Side-chain swaps in an antibody against an arsenate reductase family protein

The target was an arsenate reductase family protein from an unclassified Algibacter.

Target sequence: MPELASSEREIILYYNPDKPSSSKTLGYAKGQGYILRDINIVTNIFTGTQLEELASKLNVTIEGLVNKEHKDFDEGLHDSCFSANDWIKVLQKNSKLLKEPIAIRGHQAMFIKTPSDLSRL

Starting antibody Fv, numbered sequentially along each chain: VH: QVQLLESGGKLVKPGGSLRLSCAASGFTLSSSDIIWIRQAPGKGLEWISYIIGGINFTIYADSLMGRFTISRDNAKNSLYLQMNSLRTEDTAVYYCARVEEVPLSSDQLIFIIDHWGQGTLVTVSS VL: DIVMTQSPLSLPVTPGEPASISCRSSQSLLDSFGNNYLEWYLQKPGQSPQLLIYLASNRASGVPDRFSGSGSGTDFTLKISRVEAEDAGVYYCMQLNANRITFGGGTKVEIK

Backbone model:
Amino acid sequence: MPELASSEREIILYYNPDKPSSSKTLGYAKGQGYILRDINIVTNIFTGTQLEELASKLNVTIEGLVNKEHKDFDEGLHDSCFSANDWIKVLQKNSKLLKEPIAIRGHQAMFIKTPSDLSRL
Amino acid sequence: QVQLLESGGKLVKPGGSLRLSCAASGFTLSSSDIIWIRQAPGKGLEWISYIIGGINFTIYADSLMGRFTISRDNAKNSLYLQMNSLRTEDTAVYYCARVEEVPLSSDQLIFIIDHWGQGTLVTVSS
Amino acid sequence: DIVMTQSPLSLPVTPGEPASISCRSSQSLLDSFGNNYLEWYLQKPGQSPQLLIYLASNRASGVPDRFSGSGSGTDFTLKISRVEAEDAGVYYCMQLNANRITFGGGTKVEIK
């Protein structure tokens, strides 16, 4: 899959099927009839380009994409001095550490805290 | 040629500690992704931990978090698995293995386990 | 975690006969590029495991063409068209999506 391009009508939704809140967002989106491209973060290996574009659209650093509260995150690394490329390597090799859900429509992206946030796109 | 050799397996009592070694030759261990996998006698394969090459990022299986830790000795091109508070259910052959990145023509990477060590037996028994 | 379920647990085979091993995952292993991240490994008696198949259907280097993998999503199959004596051992399916690896329970292929 190339860059994070999408039409103004399609929502790309990154979600984790193992996490109930994340699955609820997917279910809500399907129930509302959005035109969706759903991306299961557990079974996808992200490219560096995808992560850079995602961070840019969300206006965060690559590190800002990382869920440091996840059980797979080593607590001793909260104060780490990893480069952006190091964080890309981490996310490529542990995709469950991506903060989720994330919704993208056109040039806009946002982190989803409740399913109704999707209406803000 | 790429080789991995585990060592240090022996009989230990429950509650004890043991350090396993994984010595690499034919490649730079510190820049490669390495995993530990174990196999209890007569049982299947169980993943234990994953260390990412080039950085100090390690992930452990949930049941082992807090009891096992990984360290590197770059001078000896070796990885160590420190096992503490050992239990009888930790009895197994322990393998270290290399995860290799295989690029696809579609600009995607996949990961395979391309080399395994021969294994070292750890027995935890009173 | 993704649970991998294999069947059968034991498969006695006469030399020259075909063998078929099934693996089912608790969630789809199909990614957004159309790839299935499913691998097959063989552990011969007294040996460490070795890679047979990656991406569900690609044979690893040096693996004979009598081995073939197929399937998509949650259902995968490893076939051996004509089993040979050296094919004896335990076959494992595995999902490796970067960081949390799960193996199927194994299928012991025995040569009669």
């Amino acid at each position: 899959m190339p860059e994070l391009a999408s039409s103004e009508r399609e929502i790309i939704l990154y979600y984790n099927p193992d996490k109930p809140s994340s699955s609820k967002t997917l279910g809500y989106a399907k129930g509302q009839g959005y035109i969706l491209r759903d991306i299961n973060i557990v079974t996808n290996i992200f490219t560096g380009t995808q992560l850079e574009e995602l961070a840019s659209k969300l206006n965060v650093t690559i590190e800002g994409l990382v869920n440091k509260e996840h059980k797979d995150f080593d607590e001793g690394l909260h104060d780490s001095c990893f480069s952006a490329n190091d964080w890309i390597k981490v996310l490529q090799k542990n995709s469950k550490l991506l903060k989720e859900p994330i919704a993208i429509r056109g040039h806009q992206a946002m982190f989803i805290k409740t399913p109704s946030d999707l209406s803000r796109l | 040629q790429v080789q991995l050799l585990e060592s240090g397996g022996k009989l230990v009592k429950p509650g004890g500690s043991l350090r396993l070694s994984c010595a690499a030759s034919g490649f730079t261990l510190s820049s490669s992704d390495i995993i530990w996998i174990r196999q209890a006698p007569g049982k299947g394969l169980e993943w234990i931990s994953y260390i990412i090459g080039g950085i100090n990022f390690t992930i452990y299986a949930d049941s082992l978090m807090g009891r096992f830790t990984i360290s590197r000795d770059n001078a000896k091109n070796s990885l160590y698995l420190q096992m503490n508070s050992l239990r009888t259910e930790d009895t197994a052959v322990y393998y270290c293995a290399r995860v290799e990145e295989v690029p696809l023509s579609s600009d995607q990477l996949i990961f395979i386990i391309d080399h395994w060590g021969q294994g070292t037996l750890v027995t935890v028994s009173s | 975690d993704i649970v991998m379920t294999q069947s059968p647990l034991s498969l006695p085979v006469t030399p020259g006969e075909p063998a078929s091993i099934s693996c089912r995952s608790s969630q789809s292993l199909l990614d957004s590029f159309g790839n299935n991240y499913l691998e097959w490994y063989l552990q011969k008696p007294g040996q460490s495991p070795q890679l047979l198949i990656y991406l569900a259907s690609n044979r690893a280097s040096g693996v004979p063409d009598r081995f073939s993998g197929s399937g998509s999503g949650t259902d995968f199959t490893l076939k051996i068209s004509r089993v040979e004596a050296e094919d004896a051992g335990v076959y494992y399916c595995m999902q490796l999506n970067a960081n949390r690896i799960t193996f199927g329970g194994g299928t012991k292929v025995e040569i009669k």

All structures and binding effects here were predicted by a model, and experiments might tell a different story.

The first variant combined VH I59N, VL D31T and VL N99M. I59 had rested against target D72 and N94, D31 against target N44, and N99 against target K93 and N94, with a backbone hydrogen bond to K93. Predicted binding was weaker. M99 kept its contacts and T31 shifted to target I45, but N59 found no stable partner. That lost packing may have mattered, though no swap was tested alone.

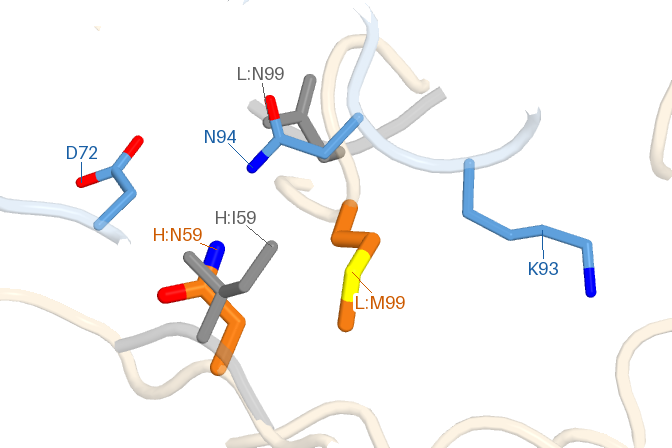
VL N99M and VH I59N near target D72, K93 and N94, with old side chains gray, new ones orange and target residues blue. In every panel, a dashed line is a polar contact in that particular model; the text counts only contacts that most of the models share.

Next came VH F57P with VL A98S. F57 had nestled among target F73, L77, F82, V90 and L97, while A98 only grazed target Q92, K93 and N94. The pair came out far behind in the prediction, with no reliable bound structure. Proline probably could not cover that hydrophobic patch and may have bent the loop, although A98S could have contributed.

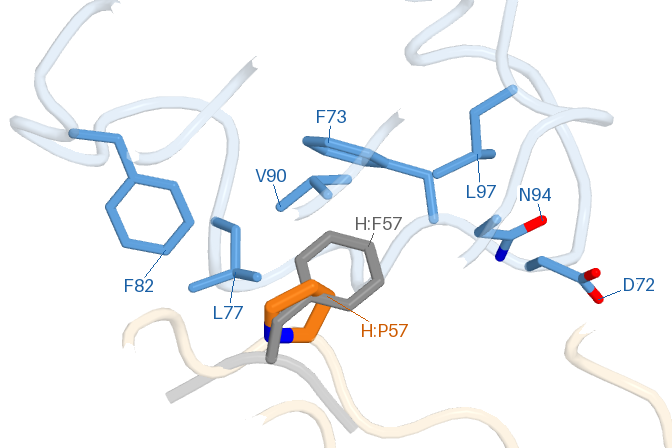
VH F57P overlaid on the earlier pose, near target F73, L77, F82, V90 and L97.

Another variant paired VH L109A with VL S32I. L109 had brushed target I45, and S32 had hydrogen-bonded to target N44 through both backbone and side chain. The combination was computed to be unfavorable. A109 made no lasting contact, I32 only skimmed target N44 and Q50, and VH F111 lost its packing on target I45, suggesting that this edge of the interface had loosened.

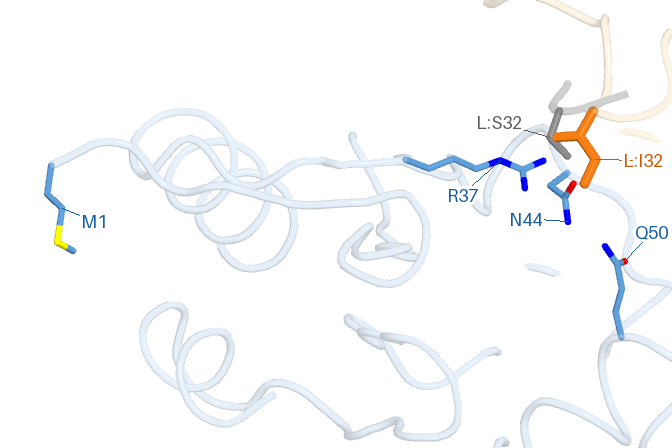
VL S32I near target N44 and Q50.

VL S32I was then tried alone, again replacing the serine bonded to target N44. Predicted binding was stronger, and this became the best design so far. I32 kept the backbone hydrogen bond and packed against target I39, so the hydrophobic contact apparently outweighed the lost hydroxyl. The contrast pointed to VH L109A as the liability in the previous variant.

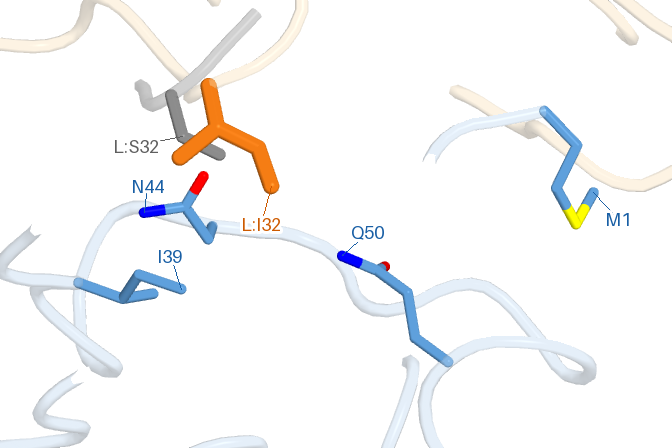
VL S32I near target I39, N44 and Q50.

On that new background came VH I59L, VH D107L and VL S28T. I59 now leaned on target N94, D107 packed on target T47 and hydrogen-bonded to T49, and S28 lay at the fringe of target T43. The set was predicted to be very harmful. L59 moved to target D72, L107 moved to target M1 and P2, and T28 remained peripheral. The salt bridge from VH E101 to target K93 also disappeared. Losing this and the T49 bond plausibly cost more than the new packing returned.

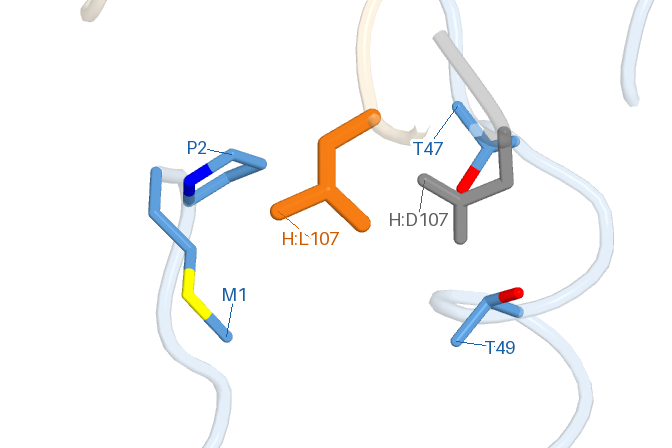
VH D107L, with the old binder overlaid on the new pose, near target M1, P2, T47 and T49.

VH F57E, VL I32G and VL N97E were made together. F57 had occupied the hydrophobic patch, I32 had touched target I39 and N44, and N97 had packed on target T43 and hydrogen-bonded to its backbone. Predicted binding was much weaker, and no trustworthy pose emerged. Burying a charge among nonpolar residues is costly, and glycine offers no side chain for packing, so more than one swap may have hurt.

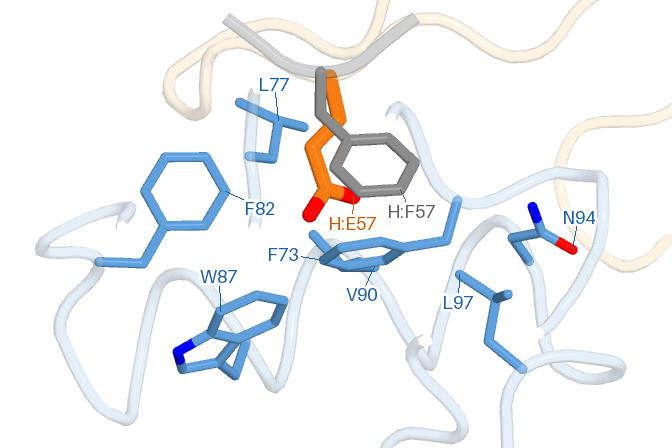
VH F57E overlaid on the earlier pose, near target F73, L77, F82, V90 and L97.

The next variant carried VH E101K, VH F111V and VL I32V. E101 had formed a salt bridge with target K93, F111 had pressed on target I45 and K93, and I32 lay against target I39. It fell far behind in the prediction, leaving the binding geometry uncertain. Placing a lysine beside target K93 probably turned attraction into repulsion, while both valines offered less surface for packing.

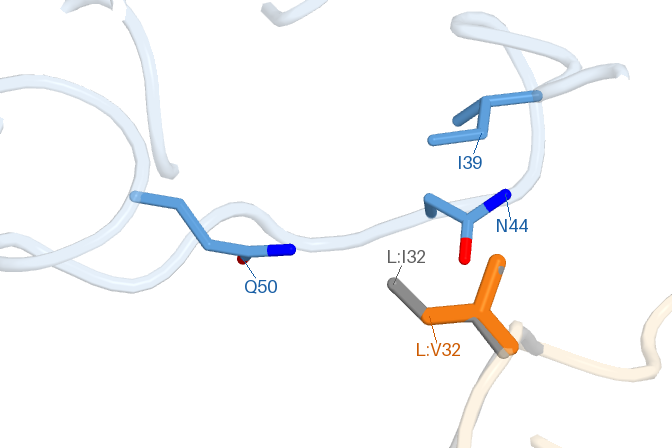
VL I32V overlaid on the earlier pose, near target I39, N44 and Q50.

VL N97L, on its own, replaced the asparagine bonded to the backbone of target T43. This swap was computed to be unfavorable. Leucine still packed on T43 but could not make the bond. Nearby, VL D1 lost its salt bridge to target K96, VL I2 left target V42, and VL Q27 lost its bond to target N40, so leucine may have unsettled its neighbors.

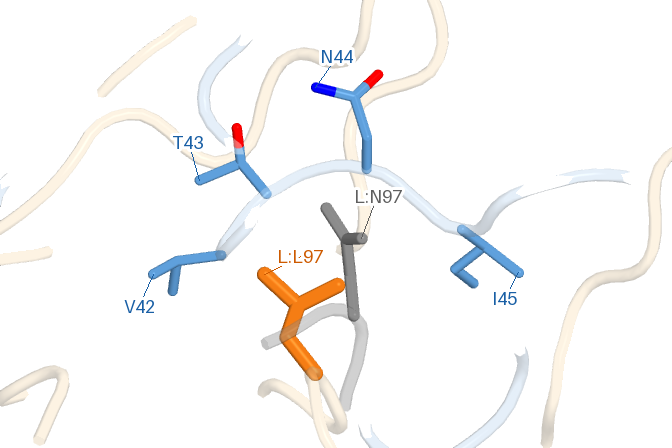
VL N97L near target V42, T43, N44 and I45.

VL Q27N shortened a side chain that had hydrogen-bonded to target D18 and N40. Predicted binding was weaker. N27 made only glancing contact with D18. Asparagine has the same amide as glutamine but one methylene fewer, which likely left it short of both partners.

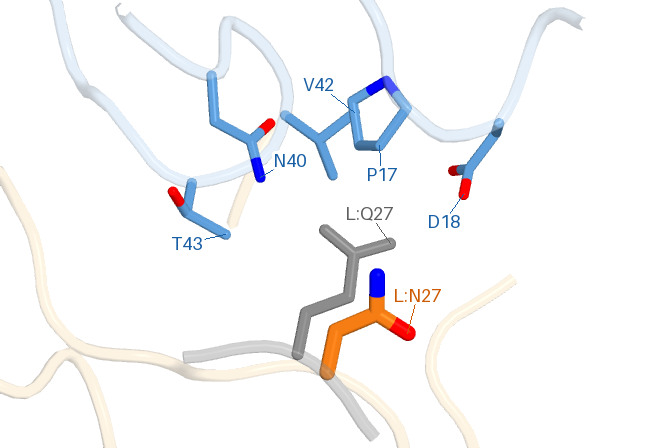
VL Q27N near target D18 and N40.

VL N97H returned to the asparagine at target T43. The swap was predicted to be harmless, but with no gain it was not kept. Histidine packed on target V42 and T43 without the hydrogen bond, so that bond alone could not explain the leucine result. Perhaps the flat, polar ring compensated through wider packing while sparing the VL D1 and Q27 contacts.

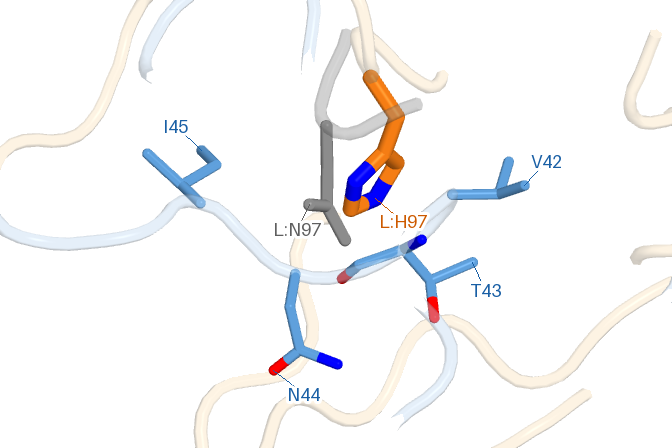
VL N97H near target V42 and T43.

VH L109W was combined with VL Y37F. L109 had lightly touched target I45 and Q92, and Y37 had packed on I45. This variant came out behind in the prediction. F37 still packed on I45 and the much larger W109 merely grazed it. The contacts offered no clear explanation.

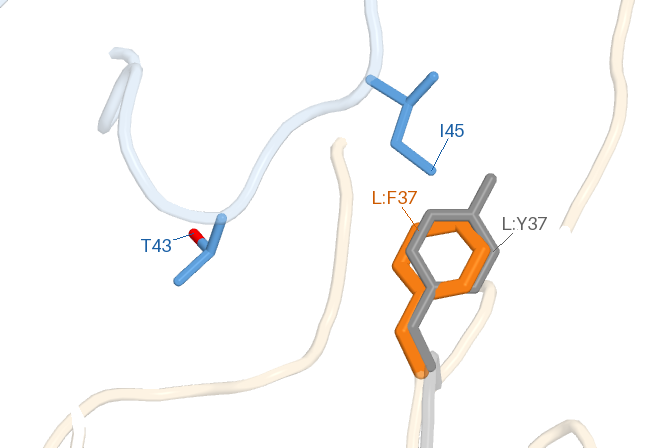
VL Y37F near target T43 and I45.

VL N99G removed a side chain that, in the best design so far, rested on target N94 and K96. Predicted binding was about the same, and the swap was set aside. G99 made a backbone-to-backbone hydrogen bond with target K93, while VL A98 took up packing on K96. The asparagine side chain thus seemed dispensable.

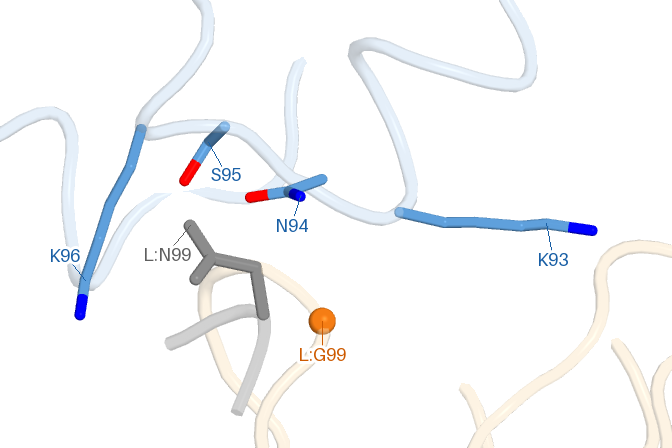
VL N99G near target K93, N94 and K96.

VH D107H and VL N99Y replaced the aspartate at target T47 and T49 and the asparagine at target N94 and K96. Together they were computed to be strongly unfavorable, and the model could not place the antibody with confidence. Tyrosine may have crowded a spot where the backbone approached the target closely, or histidine may have broken the T49 bond. This variant could not separate the two.

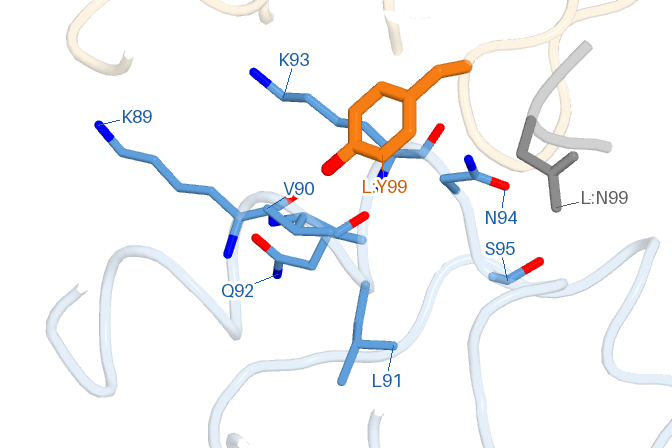
VL N99Y overlaid on the earlier pose, near target Q92, K93 and N94.

Then came VH F111L, VL I32F and VL F33W. F111 had contacted target I45 and K93, I32 target I39 and N44, and F33 target P2 and T47. Predicted binding was weaker. F32 additionally reached target P2, and W33 reached target M1 and Q50, but L111 lost I45. VL I2 also left target V42, and VL Q27 lost target N40. The larger rings apparently could not repay those losses.

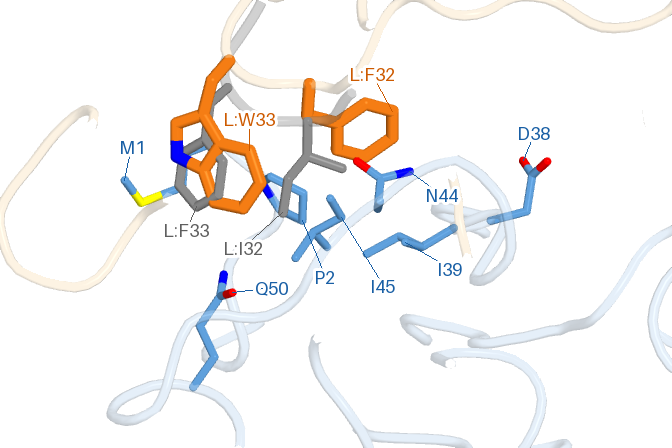
VL I32F and F33W near target M1, P2, I39, N44 and Q50.

VH F57Y was paired with VL N99G, changing the ring in the hydrophobic patch and the asparagine beside target N94 and K96. The pair came out ahead in the prediction and became the best design so far. Y57 packed on target G76, L77 and V90 and hydrogen-bonded to target N94 and the backbone of D72, while G99 again bonded to the backbone of target K93. Since N99G alone had been neutral, tyrosine probably supplied the gain, keeping an aromatic ring in the patch while its hydroxyl reached the polar rim.

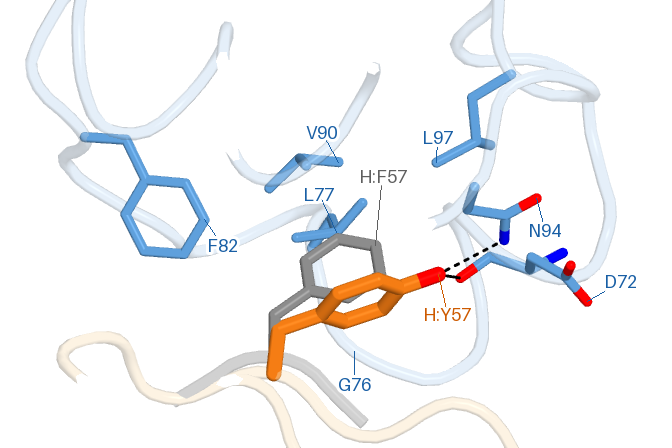
VH F57Y near target D72, G76, L77, V90 and N94.

To that design were added VH S106G, VH L109I and VL Y37L. S106 had no consistent target contact, L109 brushed target I45 and Q92, and Y37 packed on I45. The trio was predicted to be helpful and was kept. The swapped positions had the same partners as before, but VH Y57 gained target L97, and VL D1 gained a backbone hydrogen bond to target D18 and recovered a salt bridge with K96. The antibody may have settled into a better fit, though no single swap could be credited.

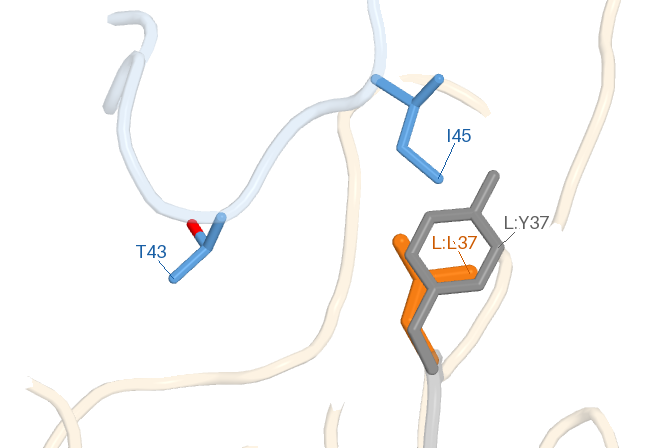
VL Y37L near target T43 and I45.

This was the best design overall, with much stronger predicted binding than the start and a confidently modelled interface. It carried VH F57Y, S106G and L109I, and VL S32I, Y37L and N99G.

Final sequence: VH: QVQLLESGGKLVKPGGSLRLSCAASGFTLSSSDIIWIRQAPGKGLEWISYIIGGINYTIYADSLMGRFTISRDNAKNSLYLQMNSLRTEDTAVYYCARVEEVPLSGDQIIFIIDHWGQGTLVTVSS VL: DIVMTQSPLSLPVTPGEPASISCRSSQSLLDIFGNNLLEWYLQKPGQSPQLLIYLASNRASGVPDRFSGSGSGTDFTLKISRVEAEDAGVYYCMQLNAGRITFGGGTKVEIK

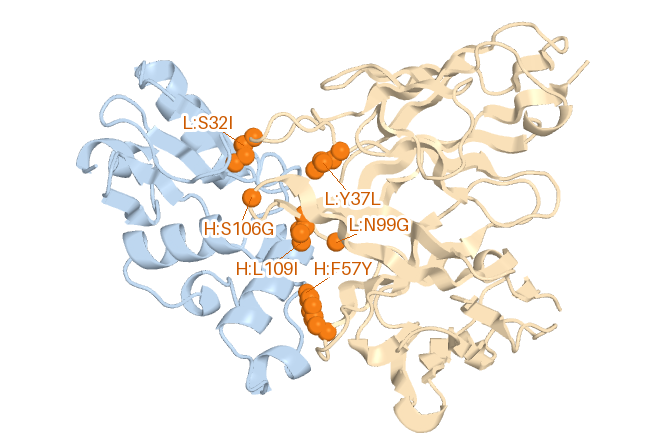
The whole final complex, with the target pale blue, the binder pale orange and side chains that differ from the start as orange spheres.

For this target, the predictions favored an aromatic residue at VH 57, preferably tyrosine, covering target L77, V90 and L97 and bonding to D72 and N94. Target K93 was held by the acidic VH D33 and E101, packing from VH F111 and the backbone of VL G99. Aliphatic side chains suited target I39 and I45, supplied by VL I32 and L37. The favored polar anchors were VL Q27, long enough to reach target D18 and N40, and VH D107 at target T49. VL 97 accepted asparagine or histidine.

The predictions argued against shortening VL Q27, leucine at VL 97 and alanine at VH 109. With less certainty, because these swaps came in groups, they also disfavored proline or glutamate at VH 57, a positive charge facing target K93, replacing VH I59 or D107, shrinking VH F111, and bulky rings at VL 32 or 99.